# Designing a minibinder for an EcoEI R protein C-terminal domain

The target is an EcoEI R protein C-terminal domain-containing protein from a Bacillota bacterium.

Target sequence: MIHLAREDVLRGLERFRSIAKQDFLASNLTGNPDFWAAQAAARREQYDRLIEAIQESGVSGAVEQAIEWYNELPPLHEEPEFGKPDARGKKQALEVFFKAVGIDRRTIRDARDQKAARM

Starting binder, 94 residues: SEIRDQQALMQRAKARVKELAKRIDSEESREEVMFDLRDLKIYVDVLFDEDDDDVASSSSSSSSDDDEEEERILPQKAVLLSYLQYLIDYLASR

Modelled complex:
């Protein structure tokens, strides 16, 4: 996975960004358009941040930054239905990115536990 | 529910999978189609709630529901992911 070409990762992020745009436009087909539109817009914004991070620091630097962003998210498992669409979108985009570059849940959890141990 | 509200988005995801499957038959760039399949599988996996995985892990006591006719109404996500994996494996073996 550390040999995944920068261009392949960027192409994937652009594809995911395009799907997020389509989901934003499709939000009016749902029963809660504002929620789904905000969630999709948050995903688009997060993909842009990841693209910029890759351009500044390469894929490895972007992964480190993404783990930090992920660990800063509020807990969402007890969030009411349709609550916090922006945070949900950011979480989704980061999880898409981790899977695309081959980072699993164990690696993310270990980084979170190390950070908590330093506090 | 968020799962029910996702129905329109799930139909769009199914349409994307159908269009991508046609590209396999058209013999476009094998490598580009493979990347698109893997990315779409990731999208479906992350963006839609997994009824089987989440429900199965939290419904360890719901074996009677699994034995009923409603098993055929099981979540579209798992079916779509399995189909995407089948297409990936088919293309990799070709």
């Amino acid at each position: 996975m550390i040999h995944l070409a920068r261009e392949d990762v960027l192409r994937g992020l652009e594809r995911f960004r395009s799907i997020a745009k389509q989901d934003f436009l499709a939000s009016n087909l749902t029963g809660n358009p504002d929620f789904w539109a905000a969630q999709a817009a948050a995903r688009r914004e997060q993909y842009d941040r990841l693209i910029e991070a890759i351009q500044e620091s390469g894929v490895s630097g972007a992964v480190e930054q993404a783990i930090e962003w992920y660990n800063e998210l509020p807990p969402l498992h007890e969030e009411p239905e349709f609550g916090k669409p922006d945070a949900r979108g950011k979480k989704q985009a980061l999880e898409v990115f981790f899977k695309a570059v081959g980072i699993d849940r164990r690696t993310i959890r270990d980084a979170r536990d190390q950070k908590a141990a330093r506090m | 529910s968020e799962i029910r509200d996702q129905q329109a988005l799930m139909q769009r995801a199914k349409a994307r999978v159908k269009e991508l499957a046609k590209r396999i038959d058209s013999e476009e760039s094998r490598e580009e189609v493979m990347f698109d399949l893997r990315d779409l599988k990731i999208y479906v996996d992350v963006l839609f709630d997994e009824d089987d995985d989440d429900v199965a892990s939290s419904s360890s006591s719901s074996s009677s529901d699994d034995d009923e006719e409603e098993e055929r109404i099981l979540p579209q996500k798992a079916v779509l992911l399995s189909y995407l994996q089948y297409l990936i494996d088919y293309l990799a073996s070709r």

All structures and binding outcomes here come from computational prediction, not measurement.

## Polar contacts along the two helices

The first mutant changes binder Ser1 to Lys and Tyr43 to Arg, and its computed binding is far weaker. Ser1 only grazes the target, whereas Tyr43 lies against target Ile19 and hydrogen-bonds to Asp23. Losing the tyrosine seems the likelier cause, but the mutant has no reliable pose in which to check. The starting design remains the baseline.

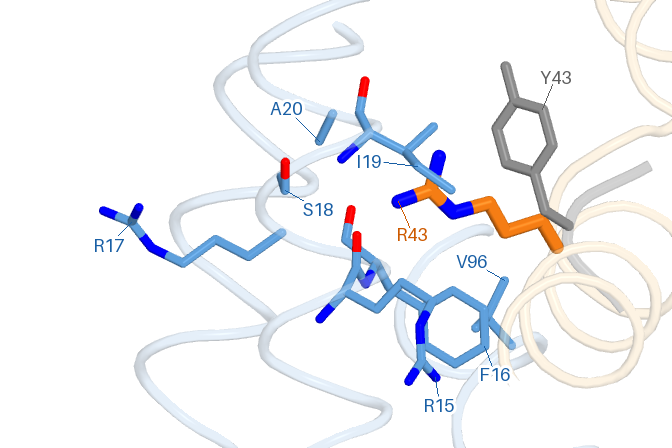
Tyr43 to Arg, laid onto the baseline pose near target Phe16 and Ile19, with the old side chain gray, the new one orange and target residues blue. The close-ups each come from a single predicted structure, whose polar contacts are dashed; the description keeps to bonds found in a majority of the models.

Asp39 to Phe with Leu47 to Met gives a worse predicted binder. Met47 keeps the leucine's contacts with target Arg43 and Gln92. Phe39 settles against target Gly12, Phe16 and Ala100, but gives up the aspartate's salt bridge to Arg15. The added nonpolar contact may not repay the loss of that charge pair.

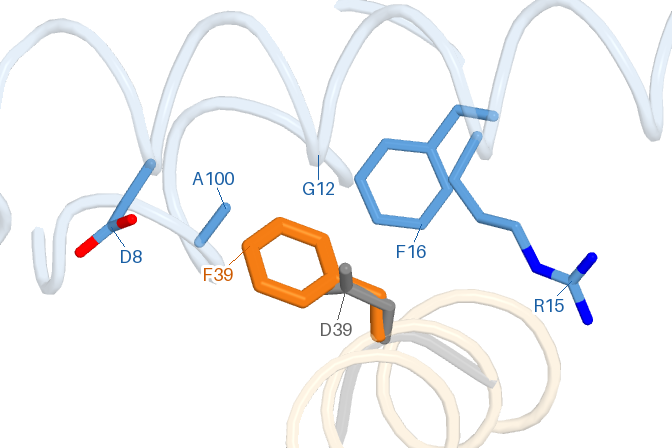
Asp39 to Phe, with target Gly12, Arg15, Phe16 and Ala100.

Modelled against the target, Asp5 to Trp with Leu9 to Arg shows a large loss in affinity. In the baseline, Asp5 hydrogen-bonds to the target backbone at Gly31 and Asn32 and to the Asn32 and Trp36 side chains, while binder Leu9 rests on that same tryptophan. The mutant cannot be placed with confidence, plausibly because a bulky indole cannot reproduce the bonds of a small carboxylate.

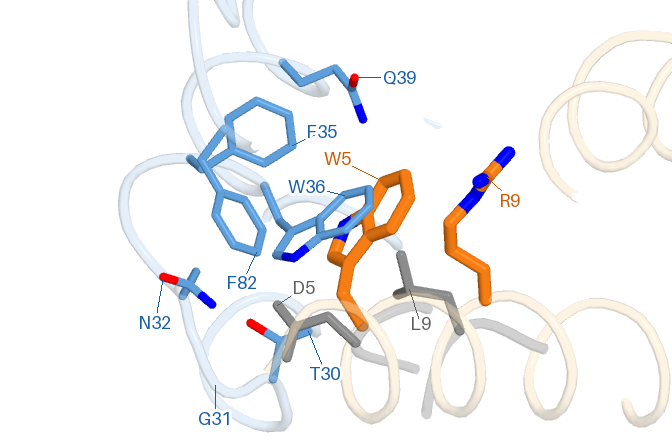
Asp5 to Trp and Leu9 to Arg, laid onto the baseline pose beside target Gly31, Asn32 and Trp36.

For Ala8 to Tyr with Leu47 to Tyr, the prediction is, in short, far worse. Ala8 hardly reaches target Leu29, and binder Leu47 fits against target Arg43 and Gln92. Either ring could be too large for its site, though no dependable pose emerges to say which.

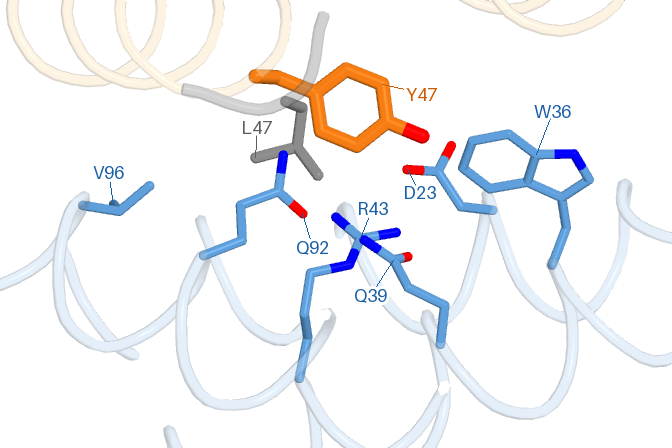
Leu47 to Tyr, with target Gln39, Arg43 and Gln92.

Asp5 to His with Arg12 to Val is expected to leave the binder far less able to bind. The pair removes both the carboxylate that holds the target's Gly31–Asn32 loop and the long side chain that touches target Ala26. The pose is again uncertain, and I suspect the loss of Asp5.

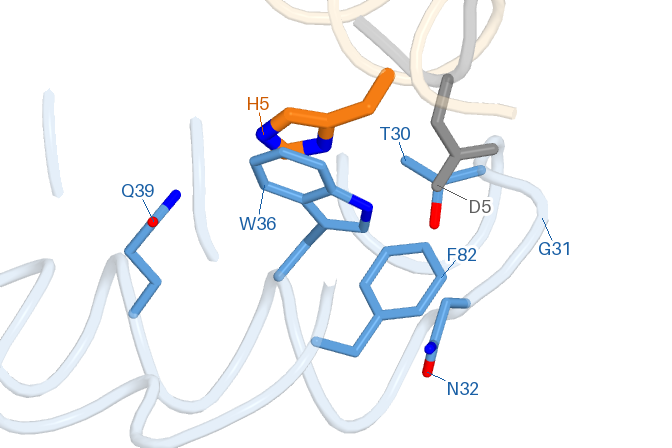
Asp5 to His, with target Thr30, Gly31, Asn32 and Trp36.

Introduce Gln6 to Lys and Arg16 to Thr, and predicted binding declines. Lys6 still leans on target Trp36, but Thr16 loses the arginine's hydrogen bond to target Gln22 and its salt bridge to Asp23. The bridge from binder Asp39 to target Arg15 also disappears. Either substitution could carry the cost.

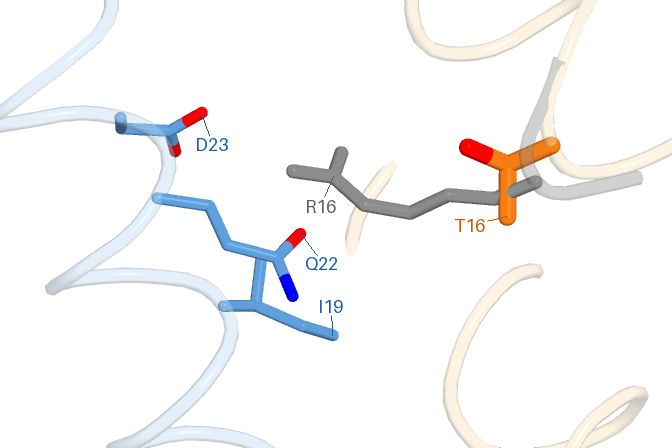
Arg16 to Thr, with target Ile19, Gln22 and Asp23.

Computed binding for Tyr43 to Arg with Val46 to Met is far weaker. Val46 ordinarily nestles among target Gln92, Glu95, Val96 and Lys99, where methionine may be too long. Both mutants carrying arginine at binder position 43 lack a trustworthy pose, which suggests that the tyrosine matters, though neither isolates it.

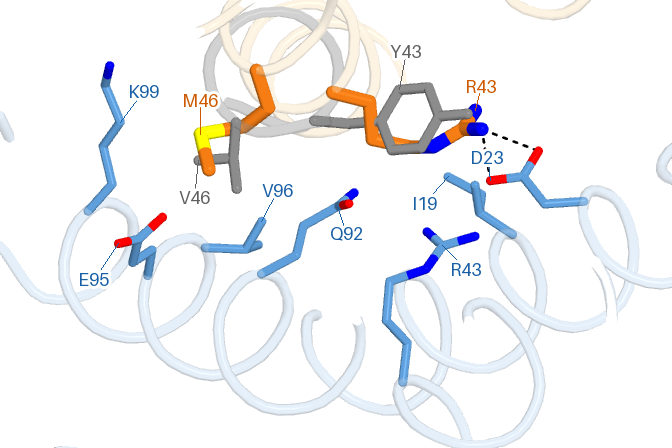
Tyr43 to Arg and Val46 to Met, with target Ile19, Asp23, Gln92, Val96 and Lys99.

## Around target Trp36 and Gln92

Leu9 to Phe, on its own, makes a better predicted binder. Leucine touches only target Trp36, while phenylalanine keeps that contact and extends to Asp23, Ala26 and Thr30. The broad, flat ring appears to fill space that leucine leaves open, burying more surface without adding a charge. This mutant becomes the baseline.

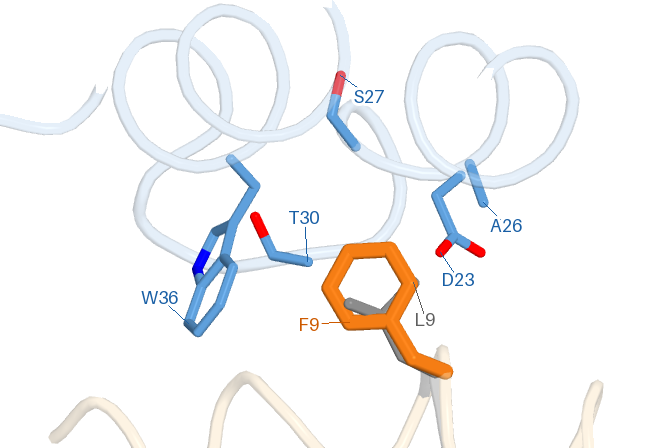
Leu9 to Phe, with target Asp23, Ala26, Thr30 and Trp36.

Glu2 to Leu with Leu47 to Asn shows essentially no change in modelled affinity. Leu2 loses the salt bridge to target Arg88, but keeps the backbone hydrogen bond to Glu81, adds contact with target Phe35 and removes a negative charge from beside Glu81. Asn47 hydrogen-bonds to target Arg43 and still touches Gln92. These trades may cancel, and neither substitution is kept.

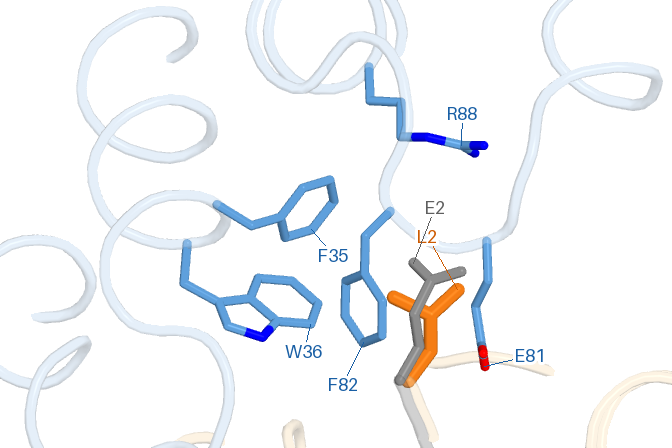
Glu2 to Leu, with target Phe35, Trp36, Glu81, Phe82 and Arg88.

In a word, the prediction for Gln6 to Lys with Leu47 to Glu is worse. Lys6 stays on target Trp36. Glu47 hydrogen-bonds to target Gln92, but loses the leucine's packing and brings its charge near target Asp23, which probably repels it. Binder Glu2 also loses its salt bridge, and new contacts from binder Asp52 and Asp53 evidently do not compensate.

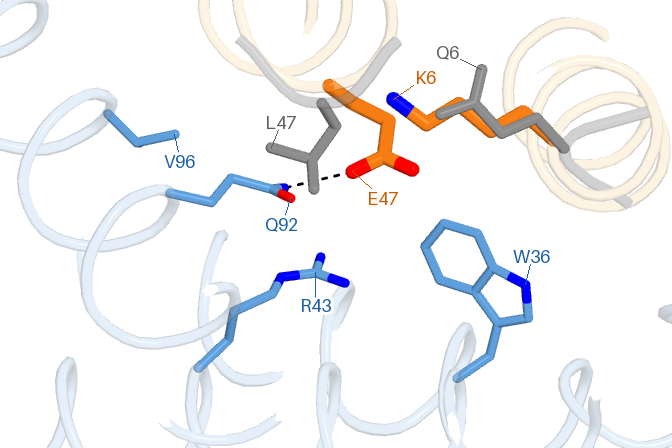
Leu47 to Glu and Gln6 to Lys, with target Trp36, Arg43 and Gln92.

Asp5 to Gln with Arg16 to Leu is predicted to leave the binder far less able to engage the target. In this baseline Arg16 touches target Ile19 and hydrogen-bonds to Gln22, while binder Asp5 still holds the target loop. No convincing pose results, hinting that even a polar replacement for Asp5 may fail when it is longer and uncharged.

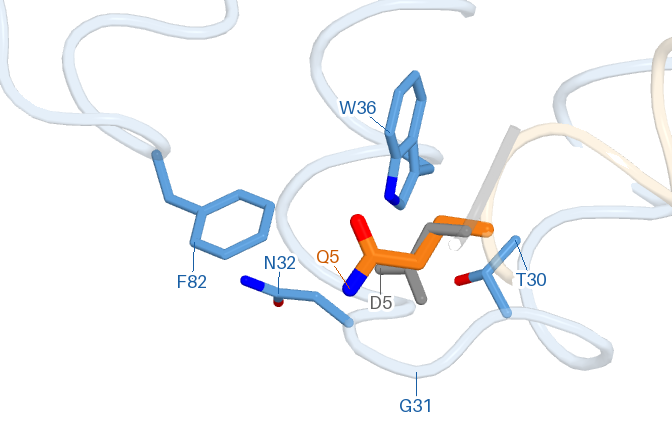
Asp5 to Gln, with target Gly31, Asn32 and Trp36.

Introduce Ser1 to Tyr and Ala8 to Arg, and computed binding falls steeply. Tyr1 finds no stable partner, while Arg8 reaches target Leu29 and hydrogen-bonds to its backbone. Binder Glu2, however, loses its packing against target Trp36, its hydrogen bond to Glu81 and its bridge to Arg88. Loosening the tip of the helix may outweigh the local gain.

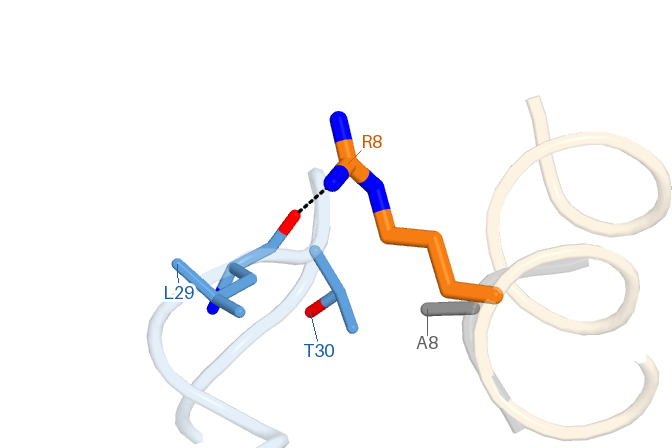
Ala8 to Arg, with target Leu29 and Thr30.

Asp5 to Tyr with Val46 to Pro is computed to bind far more weakly. Tyr5 lies against target Phe35 and Trp36 without the aspartate's hydrogen bonds. Pro46 retains only target Glu95 from the valine's neighbours, and proline tends to distort helices. The binder shifts and its Glu2 loses contacts, so the damage could come from either site.

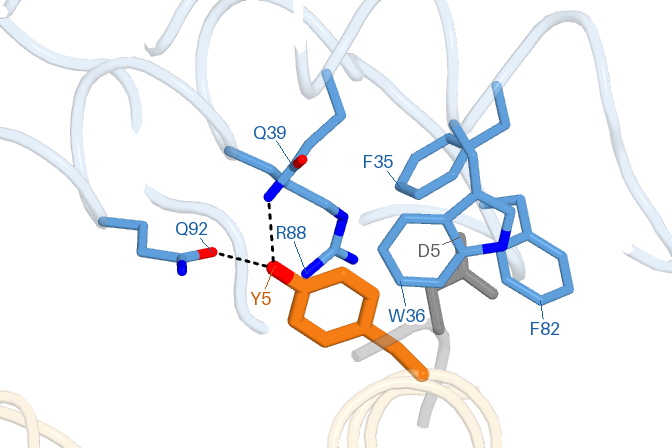
Asp5 to Tyr, with the old binder laid onto the new pose near target Phe35, Trp36 and Phe82.

## The edges of the interface

Arg12 to Lys with Phe35 to Lys brings no real change in predicted binding. Lys12 touches target Ala26 as the arginine does, and Lys35 replaces the ring's contact with target Asp8 by a salt bridge. Binder Arg16 also pairs with target Asp23. Exposed charge pairs often yield little because water competes for them, which may apply here. The baseline stands.

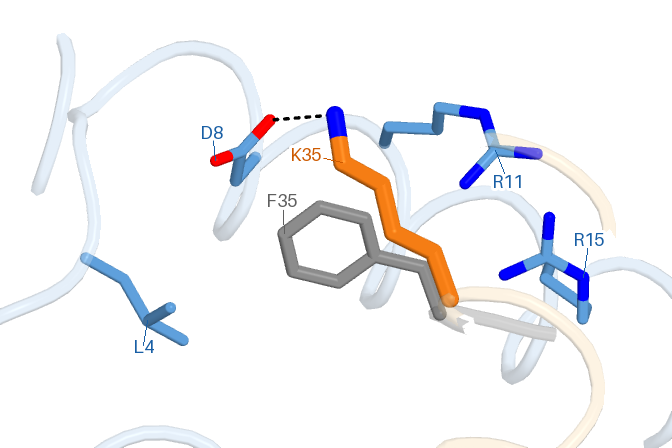
Binder Phe35 to Lys, with target Asp8, Arg11 and Arg15.

Glu2 to Asp, modelled alone, shows a loss in affinity. The charge is the same, but the shorter side chain only brushes target Glu81, abandoning Trp36, Phe82 and the Arg88 salt bridge. Since leucine is tolerated here in a double mutant, reach seems to matter more than charge.

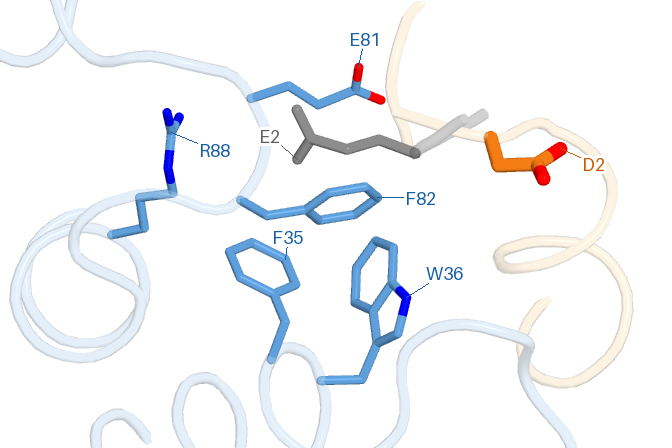
Glu2 to Asp, with target Trp36, Glu81, Phe82 and Arg88.

I would sum up the prediction for binder Phe35 to Gly as neutral. The contact with target Asp8 vanishes, and glycine scarcely meets Arg15. With lysine also tolerated, the ring apparently contributes little, and the substitution is not carried forward.

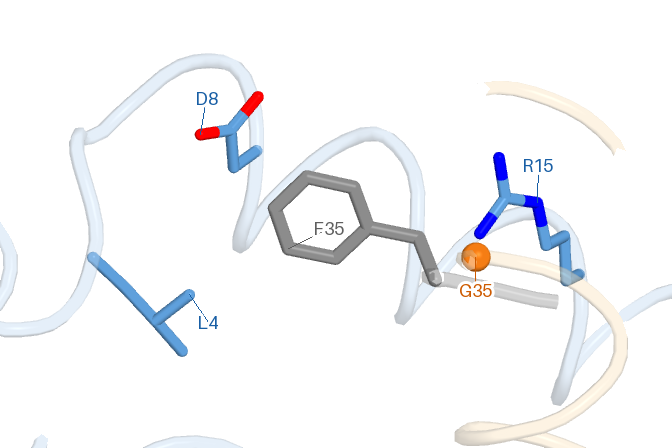
Binder Phe35 to Gly, with target Leu4, Asp8 and Arg15.

Arg16 to Val is expected to leave the binder about as able to bind as before, and is not kept. Valine loses target Ile19 and Gln22, but binder Arg12 moves from target Ala26 to Gln22 and Asp23, perhaps covering for it. Arg16 therefore looks dispensable in this baseline, which points to Asp5 to Gln as the main problem in the mutant that also carries Arg16 to Leu.

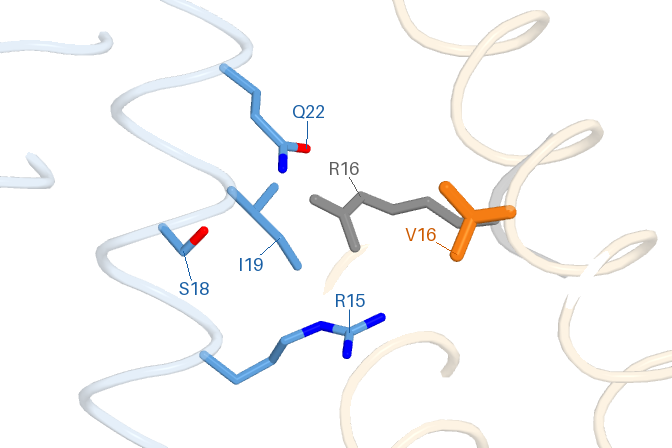
Arg16 to Val, with target Ile19 and Gln22.

Introduce Ala8 to Ile and Asp36 to Glu, and predicted binding improves. Ile8 sits against target Leu29 and Thr30, which alanine hardly reaches. Glu36 still touches target Arg15 but drops the salt bridge. Elsewhere, binder Glu2 gains contact with target Phe35, and binder Arg16 bridges to target Asp23. The isoleucine's nonpolar packing is an attractive explanation, but neither substitution is tested alone. Both are kept.

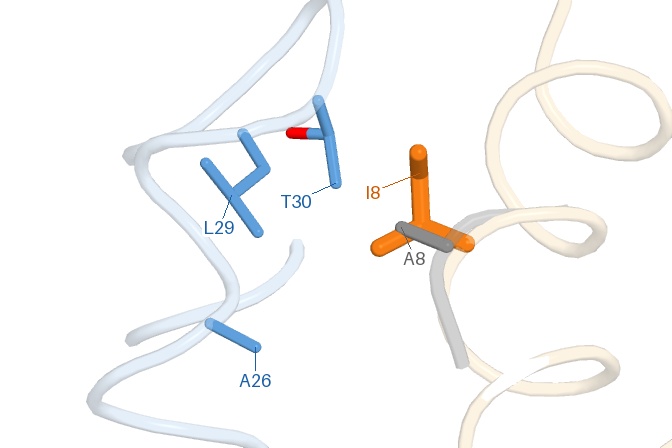
Ala8 to Ile, with target Ala26, Leu29 and Thr30.

## The interface as a whole

The best design combines Leu9 to Phe, Ala8 to Ile and Asp36 to Glu. It is predicted to bind far better than the starting design, with a confidently modelled interface.

Final binder: SEIRDQQIFMQRAKARVKELAKRIDSEESREEVMFELRDLKIYVDVLFDEDDDDVASSSSSSSSDDDEEEERILPQKAVLLSYLQYLIDYLASR

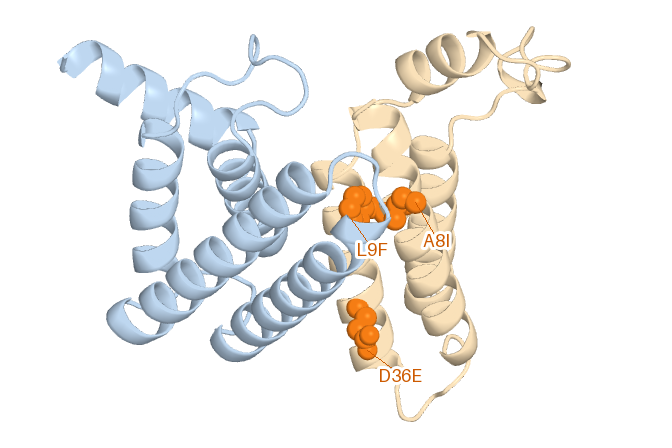
The final complex, with the target pale blue, the binder pale orange and the substituted Ile8, Phe9 and Glu36 as orange spheres.

On the binder's first helix, the predictions favor close coverage of target Trp36 and the neighbouring loop. That means a side chain long enough to pack at position 2, aspartate at 5 to accept hydrogen bonds, and phenylalanine at 9, the only gain traced to a single substitution. A branched nonpolar residue at 8 probably suits target Leu29.

On the second helix, they favor keeping Asp39 opposite target Arg15, Tyr43 against target Ile19 and Asp23, a compact Val46, and a medium-sized neutral residue at 47, although all of this rests on paired substitutions. Binder Ile42 adds nonpolar packing and Asp45 a salt bridge to target Lys99, but neither is varied. Binder positions 12, 16 and 35 look more forgiving.

The predictions argue against replacing Asp5 or shortening Glu2. With less certainty about the individual culprit, they also disfavor lysine at 6, tyrosine or arginine at 8, arginine at 43, methionine or proline at 46, and an aromatic or acidic residue at 47.